Q: The target is a glutathione S-transferase from Candidatus Liptonbacteria, possibly just one domain of it: MQTKKQNQKIILHACTKADWQKAQKDQEYKVSSLDSEGFIHCSEADTIIGVANSHWKGRLDLVLLIIDSVKVKSEIKYELDPKGGKIYPHIYGPLNLDAVIKVKDFLPNSNGIFDKSSLSFLKTKTAV

The starting binder is an antibody Fv: VH: EVQLQQSGPELVKPGASVKMSCKASGYDFTYSMTHWVKQKPGQGLEWIGYIYYAYGRLKYNEKFKGKATLTSDKSSSTAYMELSSLTSEDSAVYYCARSFTLSYWGQGTLVTVSA VL: DIVMTQSPATLSVTPGDRVSLSCRASQSISSYLHWYRQKSHESPRLLIKYANTLMSGIPSRFSGSGSGSDFTLSINSVEPEDVGVYYCQNNYRQTFTFGSGTKLEIK

Folding the sequences together gives this model.
């Protein structure tokens, strides 16, 4: 269990604008993967583009939740994805909203593909 | 469409072992979490453990460590539970259930331990 | 380990009654509390997840409330098909424990 770390780490989660609006009314964020797998799927800056293109090509209704992992009350585990061999952060429980430090539109390019321009707002945060 | 089909009833002698199956259909078994639950006649539900193939994860209720062994086979989309050193206290219906919140249940496997 | 205590053990009611079933956890489990119904000779069925979220296909007369350690399942107007045993279950921090059940029966 990691309740404190020496340095803070930014993790990312993409969801629809509607889901984020619902979370604000509920005062916590829940998603269907909590029911099916017991955790919320998250990414880091170097993996989120691949995930987005695998699942959400052409979507214009997404936002990116910029999450300070130190403020997350639920347990975070870094686990190997069985498909791709990469390690991803997983939040094992609902996400408390005070851990979400910023919410930004998450948009693909004109061809419907997510690329580095989709993350231009993260330039200073990806150095963590 | 999502279905869990459990193996048929078992009549076994004390001291023996039994292995039962839970075959899944209608989804990708790689991301399949399978729970097992015990229910003695006229009694409540007791969680045994789960197996999650994708992450190679097993978790047991401490009470059932040494009694139950959970395995799975991706190629057949089947989860298994083996019960060892059977006694009359093991006579029960055993359910498999899918998803972290136990959303989908098999029909149960009746195990009767009789001398 | 987290102990789940249900009360009453048996509840005998008349159709149309409003009923409440209690579930108490031995420590806070936030909203990680789920309700199941098991009818005679059937597998359990998930009714409510995360304390208050009604599963698809479950009648609106069912509702759940509570957080922390005290939880309630309510049936606004009991119908004959509601007979069965109701179990609460927690999955807090990947522990999975059921309560002892409340039997709901018609007088």

Where do they meet?

A: On a largely acidic surface. Heavy-chain loops cover the target's D35 to F39, E79, P82, K83, H90 and Y92, while the light chain reaches L34, D35 and Y92 to P94. Binder residues carry H: or L: for heavy or light, target residues have no prefix, and numbering runs sequentially along each chain. Every structure, and every rise, fall or tie in binding, is a computed estimate rather than a measurement.

Q: The first trial combines H:Y52->W, H:F100->H and L:R93->V. H:Y52 hydrogen-bonds to E37. H:F100 makes backbone hydrogen bonds with D35 and S36 and lies against E37 and G38. L:R93 has no stable contact. Which direction does predicted binding move?

A: Downward, and no reliable pose emerges. Tryptophan lacks the hydroxyl that suits E37, and histidine is more polar than phenylalanine, but no single mutation can be blamed. The starting design remains the current lead.

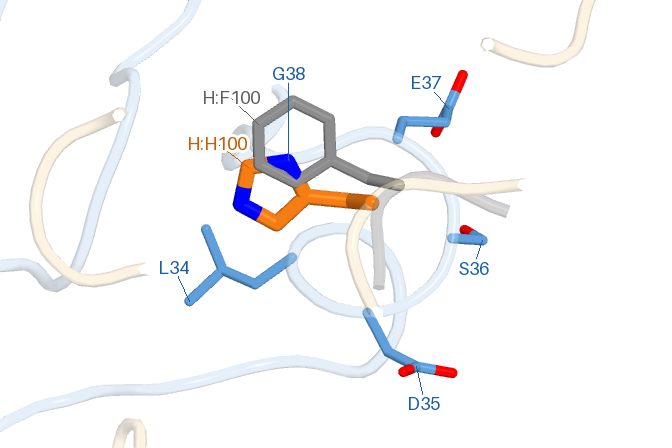
H:F100->H beside target residues L34 to G38, with the old side chain gray, the new one orange and the target's residues blue. Dashes in these pictures mark polar contacts in a single prediction; the text counts only contacts that most of the models share.

Q: H:S103, in CDR-H3, has no lasting contact with the target. Is H:S103->N predicted to gain affinity?

A: No, predicted affinity falls, so serine stays. The variant cannot be placed with confidence, and the contacts offer no explanation.

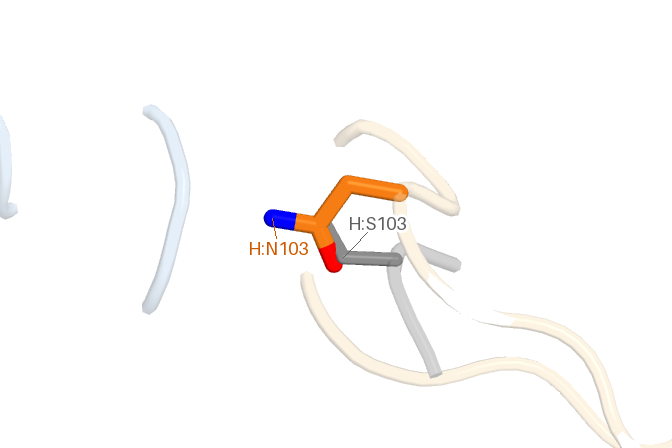
H:S103->N, with no target residue near enough to draw.

Q: Next is H:Y55->R in CDR-H2, where tyrosine rests against F39, E79, P82 and H90. Claim: the variant and the current lead bind about equally. True or false?

A: False; the variant is predicted to bind worse, and its pose is uncertain. Despite the nearby acid, this patch consists mostly of rings, which probably suit tyrosine better than a flexible, charged chain. Tyrosine is kept.

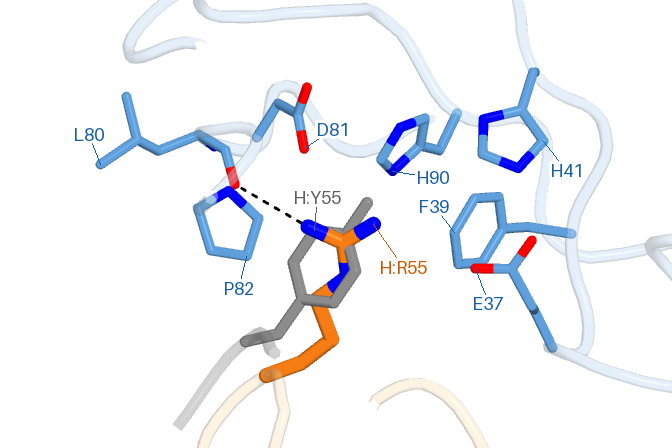
H:Y55->R among target residues including F39, P82 and H90.

Q: Its neighbor H:A54 only grazes P82. How does H:A54->Y look for binding?

A: Promising: predicted binding improves, and this becomes the current lead. The tyrosine hydrogen-bonds to D81 and lies along D81, P82 and K83, apparently covering a loop that alanine is too short to reach. Elsewhere, L:Y32 gains a hydrogen bond to the Y92 backbone and L:T53 one to K30, while H:Y31 loses its packing on K83 and H:T101 its packing on D35.

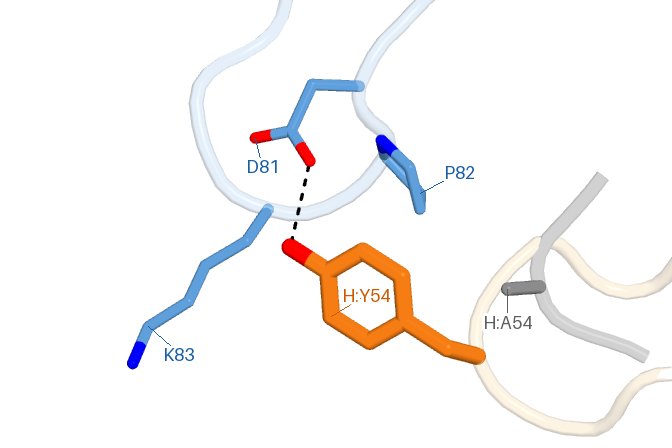
H:A54->Y beside the target's D81, P82 and K83.

Q: H:R57, also in CDR-H2, forms a salt bridge with E79 and a hydrogen bond to Y92. What does H:R57->K do to the strength of the complex?

A: Nothing notable in the prediction. Lysine keeps both interactions, though L:Y50 stops packing against P94. Either long, positive side chain seems to serve here. The current lead retains arginine.

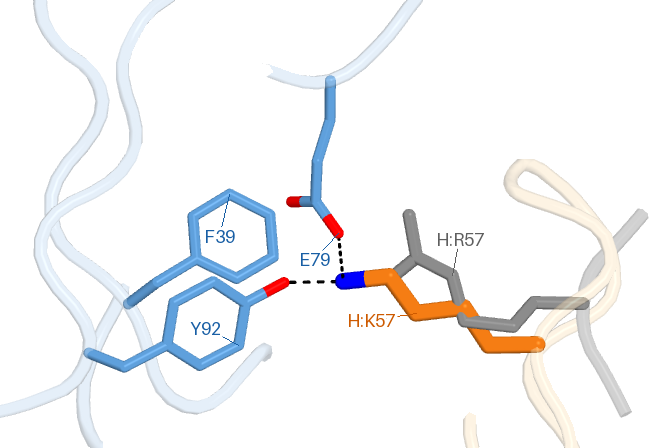
H:R57->K with the target's F39, E79 and Y92.

Q: L:T53, in CDR-L2, hydrogen-bonds to K30. Is the L:T53->H variant a stronger or weaker binder than the current lead?

A: Neither; it is predicted to be about on par. Histidine makes no persistent contact, which suggests that the bond to K30 contributes little. Threonine stays.

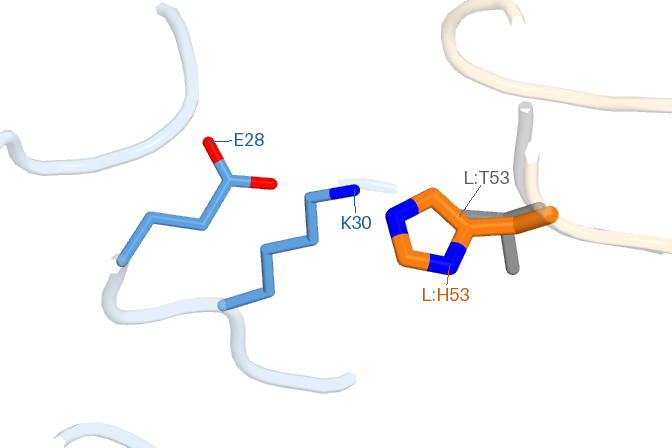
L:T53->H near the target's E28 and K30.

Q: Now take H:R57->G, H:S99->N and H:F100->I together. H:R57 holds E79 and Y92, H:S99 brushes D35 and S36, and H:F100 lies along D35 to G38. Which way does predicted binding go?

A: Steeply downward, with no dependable pose, so none is kept. Glycine cannot form the salt bridge, and branched isoleucine may fit poorly where a flat ring sits. Both are plausible causes, but the trial does not separate the mutations.

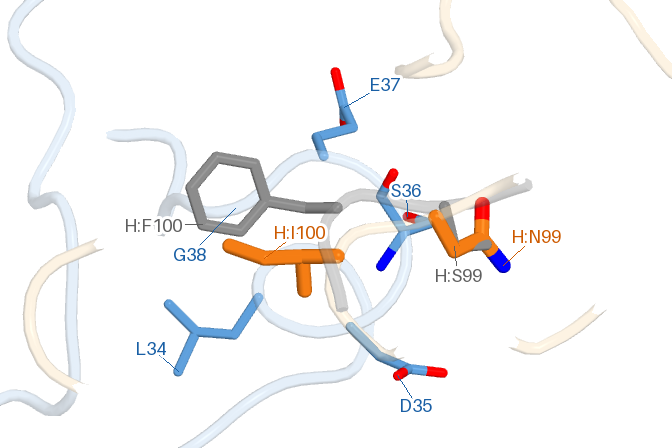
H:F100->I and H:S99->N beside target residues L34 to G38.

Q: L:Y32, in CDR-L1, hydrogen-bonds to S74 and the Y92 backbone and presses against G93 and P94. Is L:Y32->H a gain-of-affinity substitution?

A: Yes, predicted affinity improves, making this the current lead. Histidine only skims those same residues, so its own contacts do not explain the gain. However, L:Y50 picks up a hydrogen bond to the L34 backbone, and L:N52 one to K30. The smaller ring may let CDR-L2 settle more favorably.

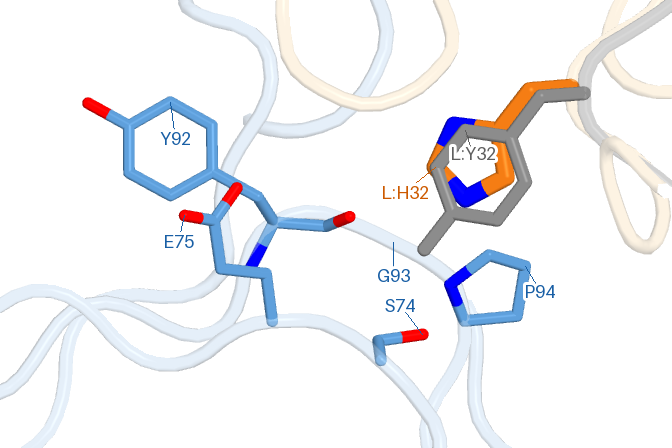
L:Y32->H with the target's S74, E75, Y92, G93 and P94.

Q: Besides that backbone bond, L:Y50 packs against the target's L34 and P94. Claim: the L:Y50->K variant binds about as well as the current lead. True or false?

A: False; its predicted binding is worse, and tyrosine stays. Lysine forms a salt bridge with D35 but gives up the tyrosine's contacts, and L:N52 and L:T53 both let go of K30. An ion pair with an acid that L:K49 already engages probably cannot repay those losses.

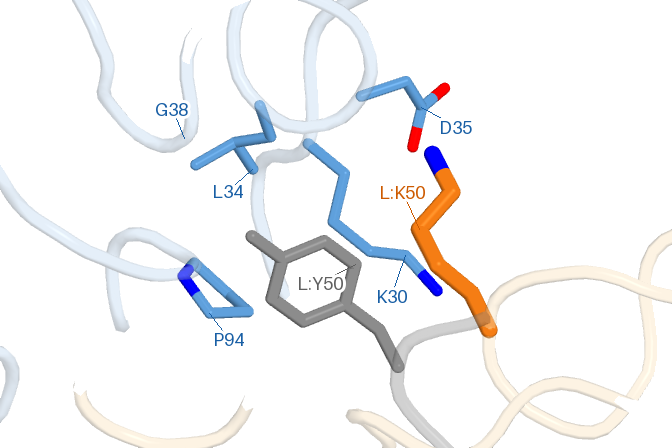
L:Y50->K among target residues including K30, L34, D35 and P94.

Q: L:Q94, in CDR-L3, leans on Y92. How does L:Q94->W look for binding?

A: Very poor; predicted binding deteriorates sharply. Tryptophan touches E37 and G38 as well as Y92, while H:M33 loses its contact with E37. The bulky ring may crowd a stretch that the heavy chain already occupies, so wider contact need not mean better fit. Glutamine is retained.

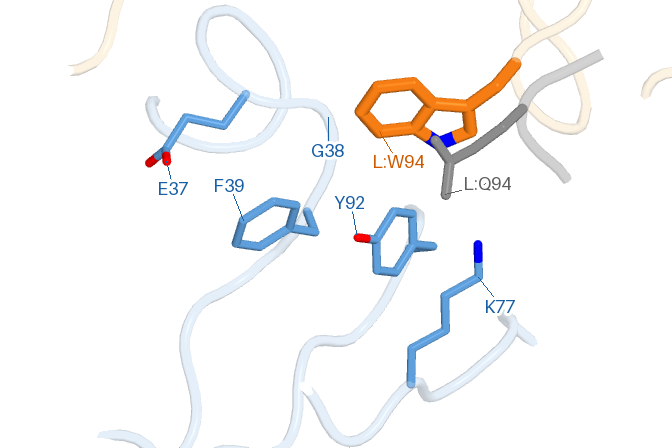
L:Q94->W near target residues including E37, G38 and Y92.

Q: In the current lead, H:Y55 sits against F39, P82 and H90. What does H:Y55->N do to the complex?

A: It greatly weakens predicted binding and leaves the pose unresolved. Short, polar asparagine probably cannot cover this patch. As with arginine, losing the ring appears costly, and the mutation is dropped.

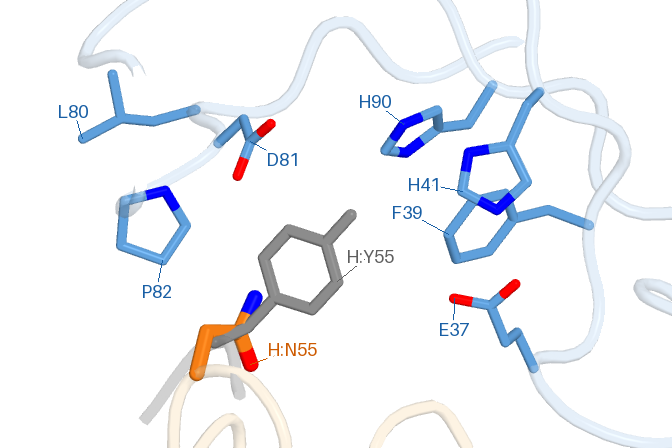
H:Y55->N with target residues including F39, P82 and H90.

Q: And H:Y55->F, against that same patch? Stronger or weaker than the current lead?

A: Weaker, by prediction. Phenylalanine still meets F39 and P82 but no longer H90, and a new salt bridge between L:R93 and E75 does not make up the difference. A ring alone seems insufficient; the hydroxyl may supply the reach toward H90. Tyrosine stays.

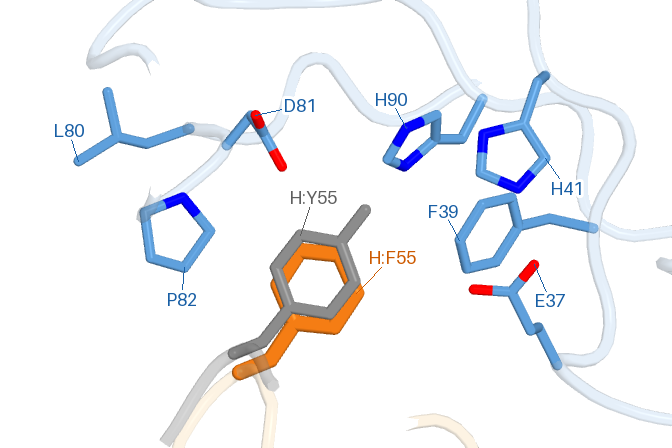
H:Y55->F with target residues including F39, P82 and H90.

Q: Another trial joins H:R57->N, L:Y50->G and L:R93->P. H:R57 pairs with E79, L:Y50 contacts L34 and P94, and L:R93 just brushes E75. Which direction does predicted binding move?

A: Downward, so the current lead is unchanged. Asparagine hydrogen-bonds to Y92 but loses the salt bridge, glycine makes no firm contact, and proline only grazes Y92. H:Y52 gains packing on F39, and L:S30 and L:S31 bond to E28 and K30, respectively. Meanwhile H:Y54 leaves K83, and L:N52 and L:T53 release K30. Losing the charge pair and the tyrosine may outweigh the gains, though the individual effects are unknown.

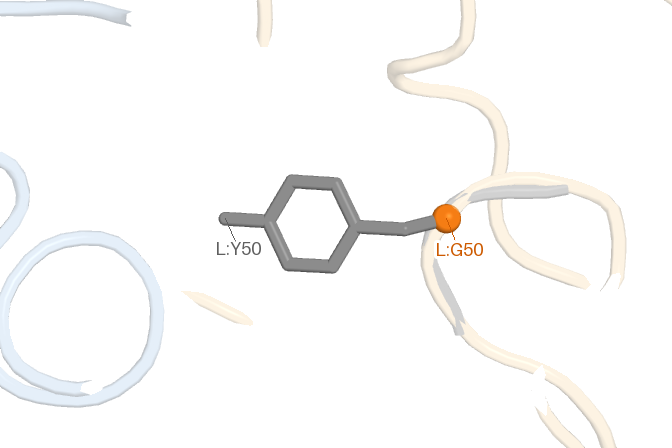
L:Y50->G, with the old binder overlaid on the new pose and no target residue near enough to draw.

Q: L:S30, in CDR-L1, has no consistent contact in the current lead. Does L:S30->L gain affinity?

A: Yes, predicted affinity rises, and this is now the current lead. Leucine packs against K73. Lysine has a long hydrocarbon stem beneath its charge, which likely offers leucine a nonpolar surface beyond serine's reach.

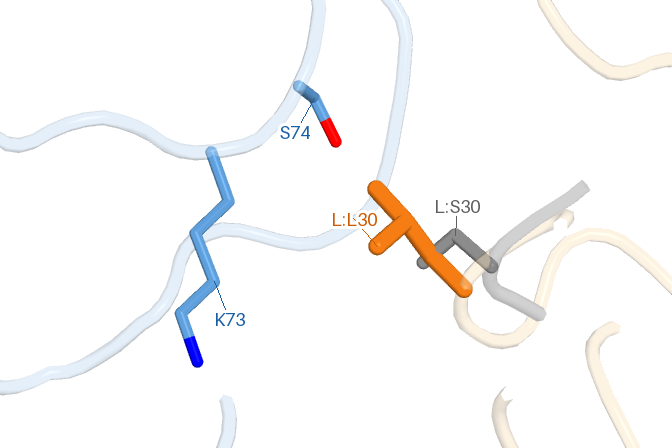
L:S30->L beside the target's K73 and S74.

Q: Consider H:S32->N, H:S99->M and L:N91->S together. H:S99 lightly touches D35 and S36, and the others have no stable contact. Claim: this variant and the current lead bind about equally. True or false?

A: False; the variant is predicted to bind better, and all its mutations are kept. Methionine packs against D35 and S36, while H:N32 and L:S91 still make no steady contact. Filling space beside the target's helix may help, but methionine is never tried alone, so the credit belongs to the set.

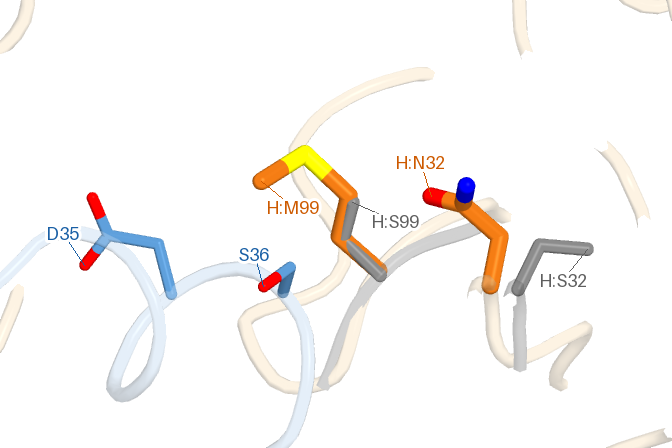
H:S99->M and H:S32->N with the target's D35 and S36.

Q: Which design comes out best overall?

A: That last variant, carrying H:S32->N, H:A54->Y, H:S99->M, L:S30->L, L:Y32->H and L:N91->S. It is predicted to bind far better than the start, with a confidently modelled interface.

Its sequence is: VH: EVQLQQSGPELVKPGASVKMSCKASGYDFTYNMTHWVKQKPGQGLEWIGYIYYYYGRLKYNEKFKGKATLTSDKSSSTAYMELSSLTSEDSAVYYCARMFTLSYWGQGTLVTVSA VL: DIVMTQSPATLSVTPGDRVSLSCRASQSILSHLHWYRQKSHESPRLLIKYANTLMSGIPSRFSGSGSGSDFTLSINSVEPEDVGVYYCQNSYRQTFTFGSGTKLEIK

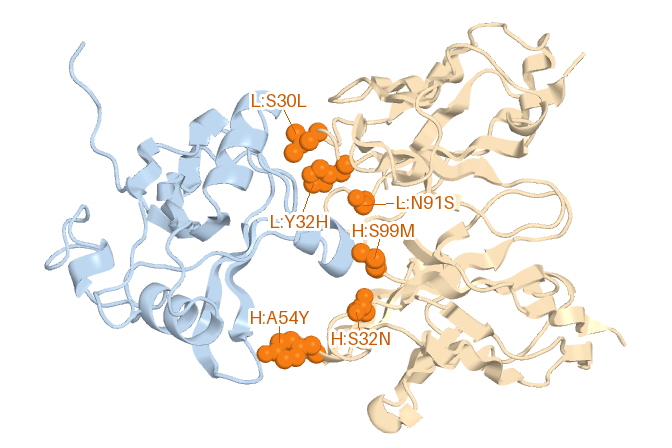
The whole final complex, with the target pale blue, the binder pale orange and side chains that differ from the start as orange spheres.

Q: What does this target want from a binder?

A: The predictions favor tyrosine at H:54 along D81 to K83, tyrosine at H:55 against F39, P82 and H90, and arginine or lysine at H:57 facing E79 and Y92. The best model grips D35 to G38 through the backbone of H:F100 and H:T101, supported by H:M33, H:Y52, H:M99 and the L:K49 salt bridge, although none of these is tested alone.

On the light chain, they favor tyrosine at L:50 against L34 and P94, nonpolar leucine at L:30 against K73, and the smaller histidine at L:32, which hydrogen-bonds to S74 in the final model. L:53 accepts threonine or histidine.

They disfavor tryptophan's bulk at L:94, asparagine at H:103, arginine, asparagine or phenylalanine at H:55, and trading a well-seated tyrosine for a positive charge, however acidic the nearby surface.